# Side-chain requirements of a minibinder for a DUF302 domain-containing protein

A surface that mixes exposed isoleucines with histidines, asparagines and charged groups poses a double problem: a binder must cover the hydrocarbon without leaving polar neighbours short of partners. Here that surface belongs to a DUF302 domain-containing protein from the Bacteroidota/Chlorobiota group, and the binder is a helical, 92-residue miniprotein. All structures and binding outcomes below are computed, with no measurement behind them.

Target sequence: MEMFIKSESRYNIIESASKIESALTEANWKIMHVHHLHNSLKNHGYEVLPVIVMEVCRPDYSVRMLSLDNERIYSSLMPCRLSIFKTSDGKTWISRMNSGALAKEAGGVTEEVMTLAFEEIEKILAPLTK

Starting binder: NISEELKEKAVEEFKELLEDFFGNYEPYEDLVELFEEAVDAEGDAALVAKLLKELKELFEEASKSVKKGPVTQEIVFNFAKDILEDAIKKAQ

This is the structural model for those sequences.
Amino acid sequence: MEMFIKSESRYNIIESASKIESALTEANWKIMHVHHLHNSLKNHGYEVLPVIVMEVCRPDYSVRMLSLDNERIYSSLMPCRLSIFKTSDGKTWISRMNSGALAKEAGGVTEEVMTLAFEEIEKILAPLTK
Amino acid sequence: NISEELKEKAVEEFKELLEDFFGNYEPYEDLVELFEEAVDAEGDAALVAKLLKELKELFEEASKSVKKGPVTQEIVFNFAKDILEDAIKKAQ
């Protein structure tokens, strides 16, 4: 099982973020927070290539899982996170967990919700990637 | 040291870049202040010109985006801040 999915973006990091923002908004996903990781590390005296992590959520999916006692264990995987980063060859990548594969192990409502969320995110990202 | 006239011109040019991209530079006074600090720290007309060129390139590349939603604006703000903080650090 691949734990993470990495796809090369057709666009630079800023344009990738803009297109993801637009696509998420049109699909009723919320961008809850953006981690400017390379900025944070620079403030601590470290230099790394640009990397941004978007925390994204469909609140109605979150409610379905978080309203159930046994399913709340998966809150450590919430909200969904999309990483946009550059590599030294100048390429831009979009990385995320393979939460669809994890959903099958959970079963029940968790499998249903995580599968829906994963498939929607992959559908949003597909036209932006090579 | 950079002349006061050249510094004022550079600051005006940077405000124009912010206005063009964000629509209004006034909510971004923190970036203007940081730019002024970077100009003072570099103190050399050639270095200030290089700084402005780098910022122009950032905003030109960012302007190719289909939409400039609030998340995109936040990301561009942080890239601009990085450029300015790097200029200050290198002058130290």
């Amino acid at each position: 099982m691949e734990m993470f999915i990495k796809s090369e973006s057709r666009y630079n990091i800023i344009e990738s973020a803009s297109k993801i923002e637009s696509a998420l908004t049109e699909a009723n996903w919320k961008i809850m927070h953006v981690h400017h990781l390379h900025n944070s590390l620079k403030n601590h005296g470290y230099e790394v290539l640009p990397v941004i992590v978007m925390e994204v959520c469909r609140p109605d999916y979150s409610v379905r899982m978080l309203s159930l006692d046994n399913e709340r264990i998966y809150s450590s995987l919430m909200p969904c996170r999309l990483s946009i980063f550059k590599t030294s060859d100048g390429k831009t990548w979009i990385s995320r967990m393979n939460s669809g594969a994890l959903a099958k192990e959970a079963g029940g409502v968790t499998e249903e919700v995580m599968t829906l969320a994963f498939e929607e995110i992959e559908k949003i990202l597909a036209p932006l990637t090579k | 040291n950079i002349s006061e006239e050249l510094k004022e011109k550079a600051v005006e040019e940077f405000k124009e870049l912010l206005e063009d991209f964000f629509g209004n530079y006034e909510p971004y006074e923190d970036l203007v202040e940081l730019f002024e600090e970077a100009v003072d720290a570099e103190g050399d007309a050639a270095l200030v010109a290089k700084l402005l060129k780098e910022l122009k390139e950032l905003f030109e590349e960012a302007s190719k985006s289909v939409k400039k939603g609030p998340v995109t604006q936040e990301i561009v703000f942080n890239f601009a801040k990085d450029i300015l903080e790097d200029a200050i650090k290198k002058a130290q």

Each mutant derives from the current lead, initially the starting binder, and is compared with it. Replacements always refer to the binder.

## Helix 4 and the preceding loop

The first mutant combines E74F, I75L, D82G and D86S in helix 4. Originally, Glu74 hydrogen-bonds to target His36, Ile75 rests against target His36 and Ile52, Asp82 bonds to target His38 and Asn39, and Asp86 pairs with target Lys42. Following these replacements, the complex is predicted to be far less stable. No reliable binding mode emerges; the loss of several polar partners may be responsible.

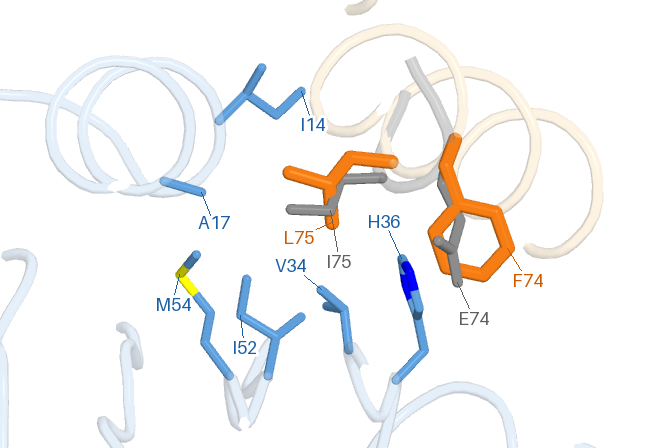
I75L and E74F near target Val34, His36 and Ile52, with old side chains gray, new ones orange and target residues blue. These views use one predicted model apiece and draw its polar contacts as dashes; the text counts only contacts that most of the models share.

K67D changes a loop lysine that forms a backbone hydrogen bond with target Ser18, while F77A shortens a helix 4 residue without steady target contact. Introduced together, they are a predicted improvement for binding, and this mutant becomes the current lead. Asp67 keeps that bond and adds one to target Ser22, and binder Ile75 gains contact with target Val34. A short carboxylate suits a serine hydroxyl, although its contribution cannot be separated from that of F77A.

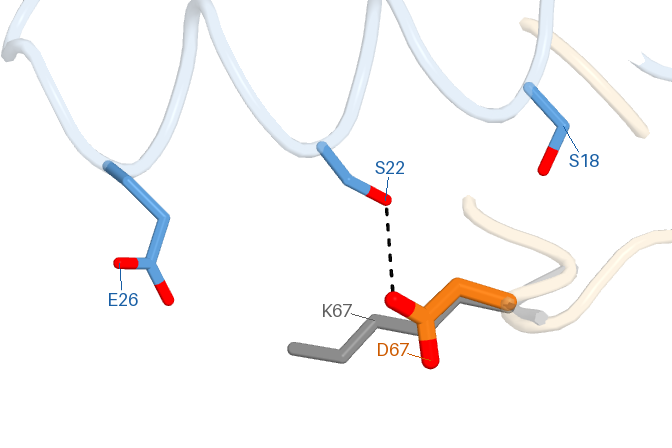
K67D beside target Ser18, Ser22 and Glu26.

E61H, S65I, T72R and F79H come next. Glu61 in helix 3 bonds to target Asn12, loop Ser65 grazes the surface, Thr72 engages target Ser18 and Glu21, and Phe79 lies against target Ile13, Ile14, His38 and Pro50. After these replacements, predicted affinity is much lower. The binder cannot be placed with confidence, leaving the cause unresolved.

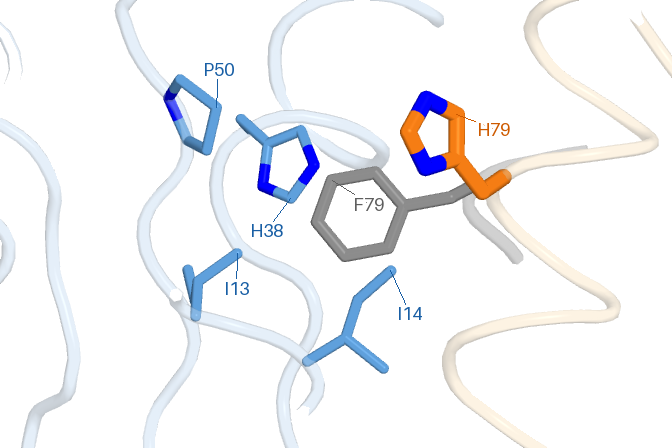
F79H among target Ile13, Ile14, His38 and Pro50.

L84A trims a helix 4 leucine with no persistent target contact. Computed affinity stands about level with that of the current lead, which is retained. Ala84 also stays off the target, and binder Ala62 loses its contact with target Ile14 at no evident cost.

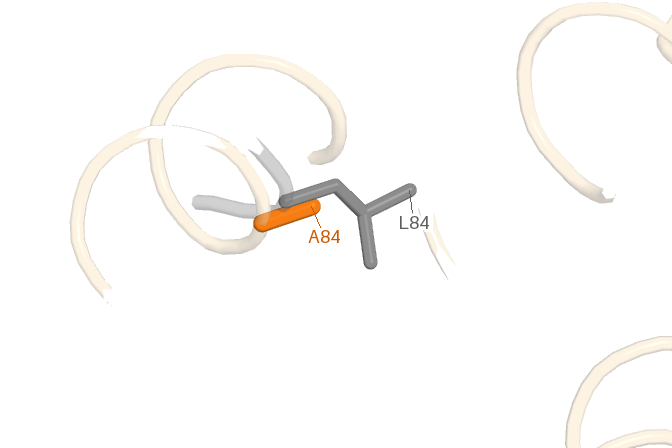
L84A, with no target residue near enough to draw.

K64L, D67E, T72S and F79L alter a lysine skimming target Glu15, the aspartate bonded to target Ser22, the threonine bonded to target Glu21, and the ring covering target Ile13 and Ile14. Once these are in the sequence, affinity is expected to be far lower. No dependable pose results; altered reach and reduced packing are both plausible causes.

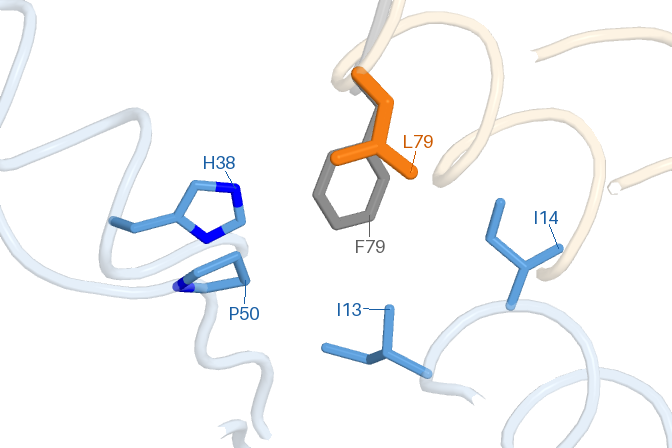
F79L facing target Ile13, Ile14, His38 and Pro50.

P70V replaces a proline at the start of helix 4 that only brushes target Glu21. Following P70V, the modelled complex is less stable. Val70 gains a backbone hydrogen bond to target Glu21, and binder Glu85 bonds to target Asn39, so the contacts do not explain the decline. Proline may help by stiffening the entry into the helix.

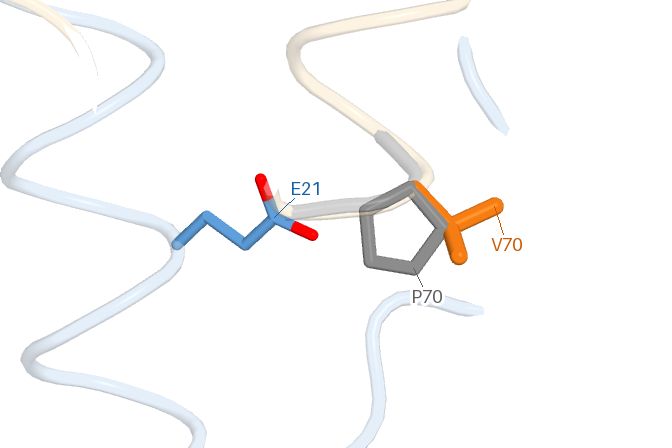
P70V next to target Glu21.

F79H alone exchanges the phenyl ring lying on target Ile13, Ile14, His38 and Pro50 for an imidazole. In this binder it is a large predicted setback, with no well-defined complex. A smaller, polar ring probably suits this largely nonpolar patch poorly, which could also account for the earlier mutant containing F79H.

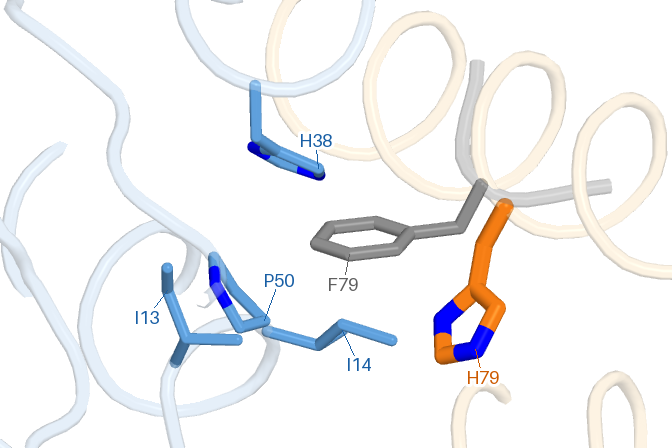
F79H against target Ile13, Ile14, His38 and Pro50.

E61T, K64W, P70K and E74H replace two glutamates, bonded to target Asn12 and His36, and two residues marginally touching target Glu15 and Glu21. After these changes, computed affinity is much lower. The binding geometry is uncertain, and no replacement can be singled out.

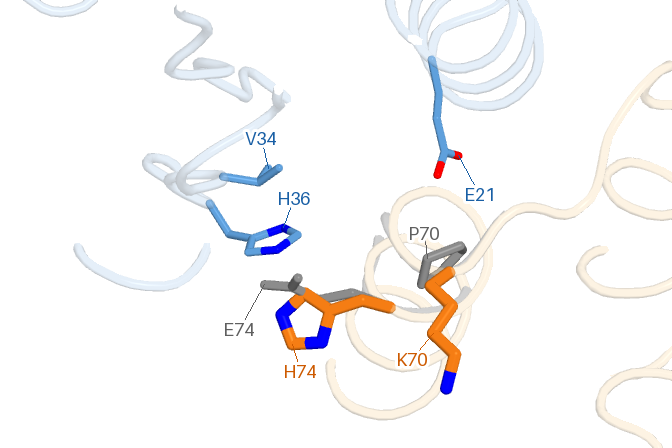
E74H and P70K near target Glu21, Val34 and His36.

E61Q, K64H, V71F and F79R revisit the helix 3 positions near target Asn12 and Glu15, together with Phe79 on its nonpolar patch and Val71, which contacts target Glu21 and Ile31. Predicted affinity stands far below that of the current lead. No credible pose is obtained; a charge facing the isoleucines and crowding at position 71 could each contribute.

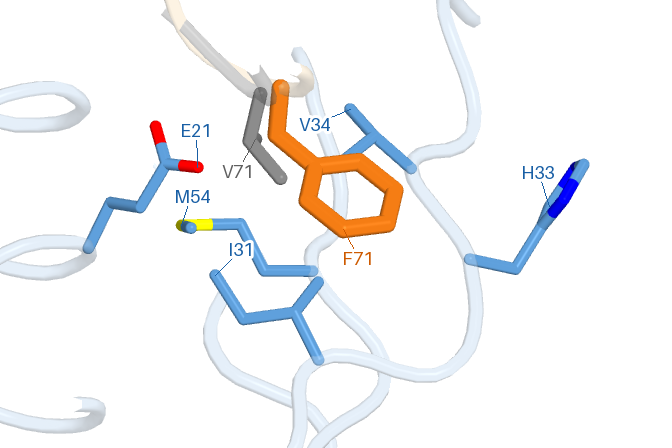
V71F near target Glu21, Ile31, Val34 and Met54.

## The C-terminal end of helix 4

K89R replaces a lysine in glancing contact with target Lys42. With it in the sequence, affinity is expected to be essentially unchanged, and the replacement is not kept. Arg89 lies near target Lys42, so a positive charge still faces a positive charge.

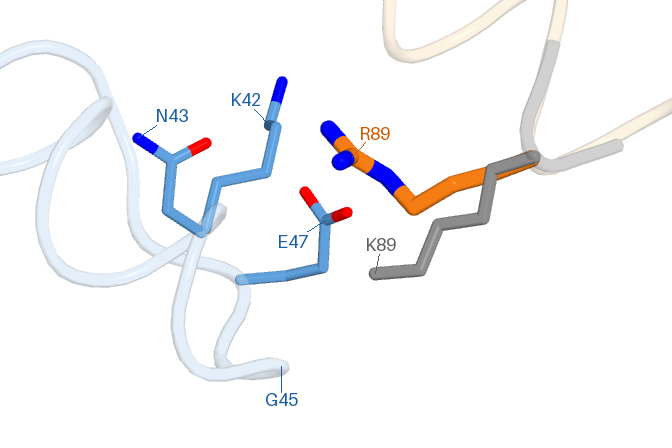
K89R near target Lys42, Asn43 and Glu47.

E85Q neutralizes a glutamate that scarcely reaches target Asn39 and Asn43. Following E85Q, the predicted complex is more stable, and this mutant becomes the current lead. Gln85 hydrogen-bonds to both asparagines, and both it and binder Asp82 pack against target Lys42. An amide can donate as well as accept hydrogen bonds, which probably suits these asparagines better than a carboxylate does.

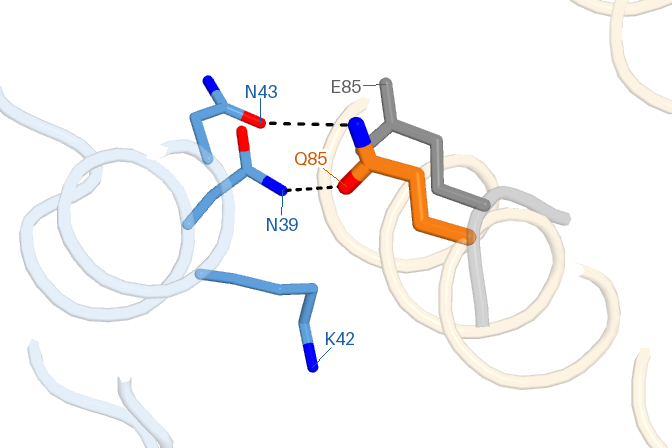
E85Q beside target Asn39, Lys42 and Asn43.

## The central face and its flanks

T72N replaces the helix 4 threonine that rests on target Ser18 and holds target Glu21 through backbone and side-chain hydrogen bonds. Introduced here, it is a large setback for predicted binding. The pose becomes unreliable, perhaps because a longer amide cannot reproduce the geometry of the threonine hydroxyl.

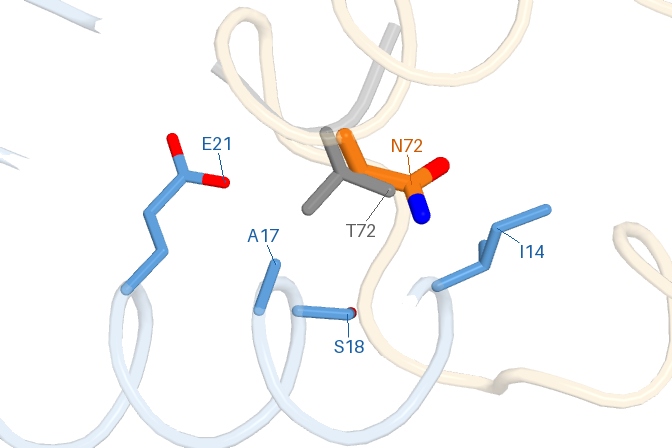
T72N near target Ile14, Ala17, Ser18 and Glu21.

F79M substitutes a flexible chain for the ring spanning target Ile13, Ile14, His38 and Pro50. After F79M, modelled affinity is much lower. Of those partners, Met79 retains only Ile14. Binder Val71 gains contact with target Val34 as binder Ile75 loses it, and binder Gln85 releases target Asn39 and Lys42. Hydrophobicity alone appears insufficient without the ring's broad, rigid shape.

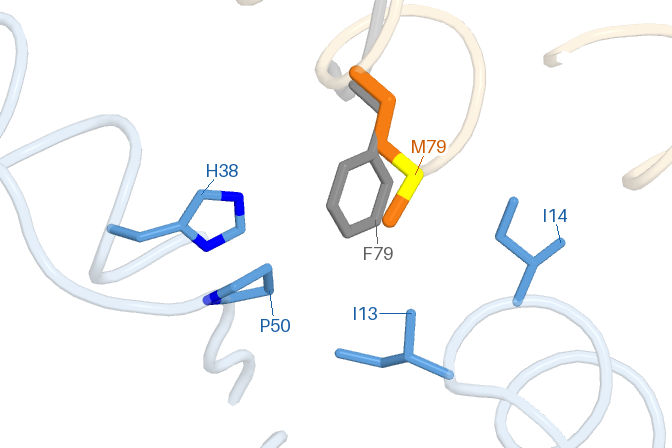
F79M among target Ile13, Ile14, His38 and Pro50.

G69W replaces a loop glycine that lightly touches target Glu21. Computed affinity stands far below that of the current lead, and no trustworthy pose remains. The loop may lack room for an indole, or may need backbone angles that favor glycine.

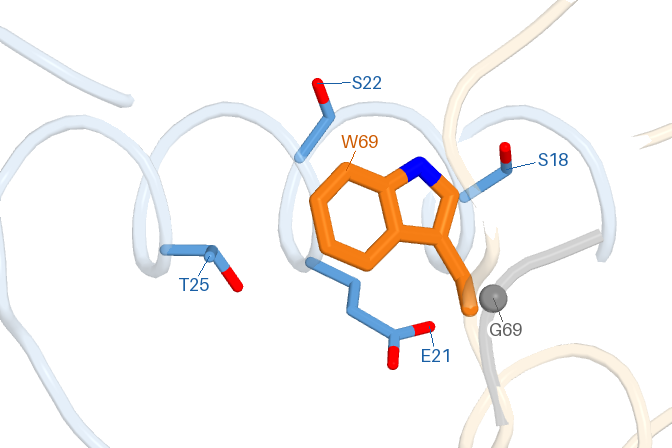
G69W near target Ser18, Glu21, Ser22 and Thr25.

E12D, S65A, V66K and D86G span the binder. Glu12 in helix 1 has no steady target contact, loop residues Ser65 and Val66 lean on target Glu15 and Ser18, respectively, and Asp86 pairs with target Lys42 while lying near target Glu47. Once these replacements are present, affinity is expected to be much higher, and all four enter the current lead.

Ala65 and Gly86 make only marginal contact, and Asp12 and Lys66 none that persists. Binder Lys64 now packs against target Glu15, and binder Asp82 takes over the salt bridge to target Lys42 while giving up its bond to target His38. Binder Gln85 no longer packs against target Lys42, and binder Lys89 loses a salt bridge to target Glu47. Relief of repulsion between Asp86 and that glutamate may contribute, but no replacement is tested alone.

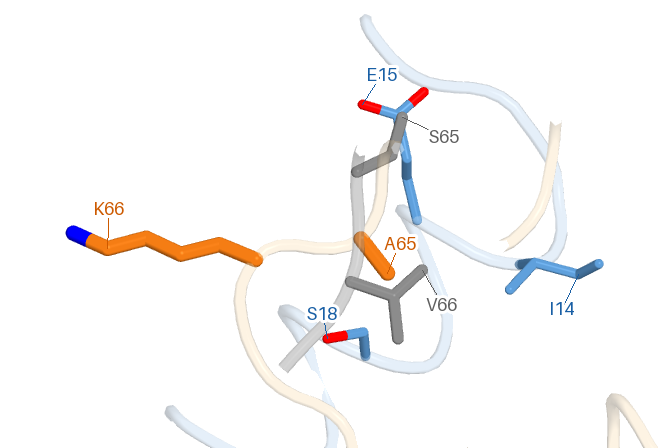
S65A and V66K near target Ile14, Glu15 and Ser18.

D67N, G69H, P70N and N78Q alter the aspartate bonded to target Ser18 and Ser22, two residues skirting target Glu21, and an asparagine resting on target His36 and Asn39. Following these replacements, the complex is predicted to be far less stable. Its arrangement is uncertain, though the result agrees with the earlier sensitivity of positions 69 and 70.

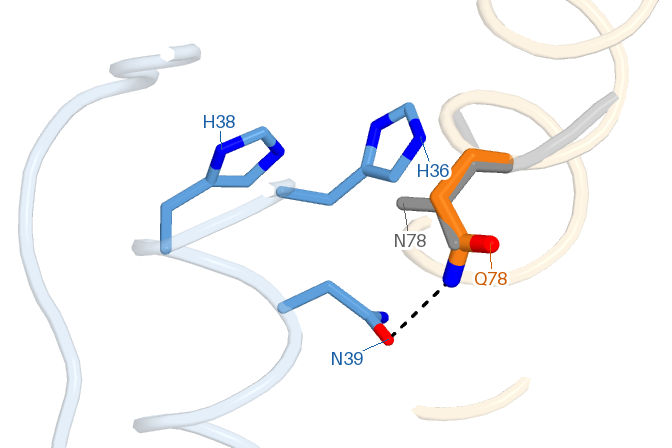
N78Q beside target His36, His38 and Asn39.

F79M recurs in the current lead, where Phe79 still covers the same patch. It is again a large predicted setback for binding. Met79 reaches target Ile13 and Ile14 but misses His38 and Pro50. Binder Asp82 gains a backbone hydrogen bond with target Lys42, while binder Gln85 loses its bond to target Asn43. Incomplete coverage of the patch remains the likely cause.

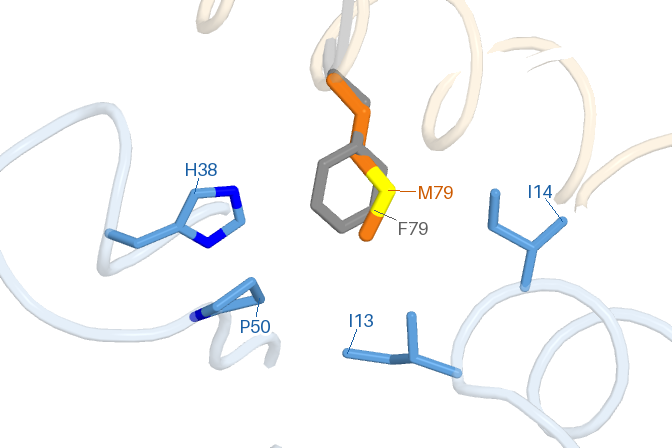
F79M facing target Ile13, Ile14, His38 and Pro50.

V71S replaces the valine that packs against target Glu21 and Ile31 and forms a backbone hydrogen bond with the former. After V71S, predicted affinity is lower. Ser71 keeps the same partners, so the contacts offer no explanation, although serine presumably buries less nonpolar surface.

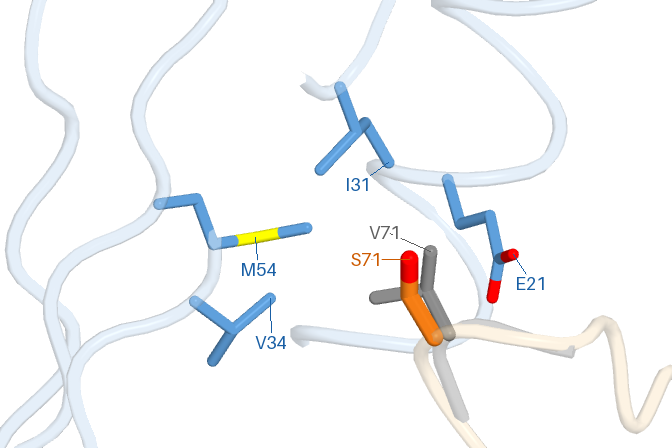
V71S near target Glu21, Ile31, Val34 and Met54.

E61D with F79M shortens the glutamate bonded to target Asn12 and removes the ring from the nonpolar patch. Modelled affinity stands far below that of the current lead. Asp61 hardly reaches target Asn12, and Met79 covers only target Ile13 and Ile14; binder Asp82 and Gln85 change contacts as in the preceding F79M mutant. Because F79M is so costly alone, the effect of E61D is unclear.

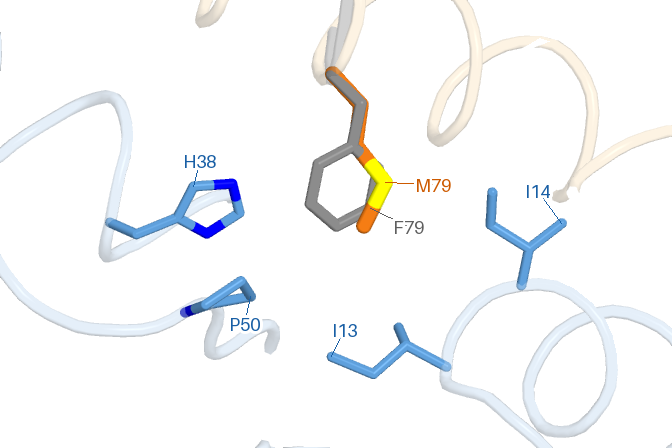
F79M against target Ile13, Ile14, His38 and Pro50.

## The whole interface

The best design carries E12D, S65A, V66K, K67D, F77A, E85Q and D86G. It is predicted to bind far better than the starting binder, through a confidently modelled interface.

Final binder: NISEELKEKAVDEFKELLEDFFGNYEPYEDLVELFEEAVDAEGDAALVAKLLKELKELFEEASKAKDKGPVTQEIVANFAKDILQGAIKKAQ

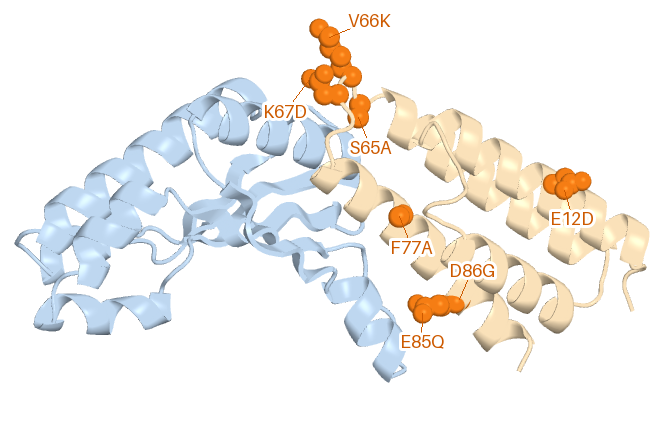
The final complex, with the target pale blue, the binder pale orange and side chains that differ from the start as orange spheres.

The predictions favor a helix with a nonpolar centre and polar flanks. Binder position 79 calls for phenylalanine over target Ile13, Ile14, His38 and Pro50. Near target Glu21, threonine is preferred to asparagine at binder position 72, and valine to serine at 71. Binder Ile75 and Val76 extend the nonpolar face, while binder Glu61 and Glu74 bond to target Asn12 and His36, though none of these four is tested alone.

On the flanks, the predictions favor a neutral amide at position 85 for target Asn39 and Asn43. Binder Asp67 facing target Ser22, binder Asp82 pairing with target Lys42, and removal of the acid near target Glu47 accompany predicted gains, but only in combined mutants. The changes to avoid are polar or flexible substitutes for Phe79, a bulky residue in place of Gly69, and replacement of Pro70, even when the newcomer adds a hydrogen bond.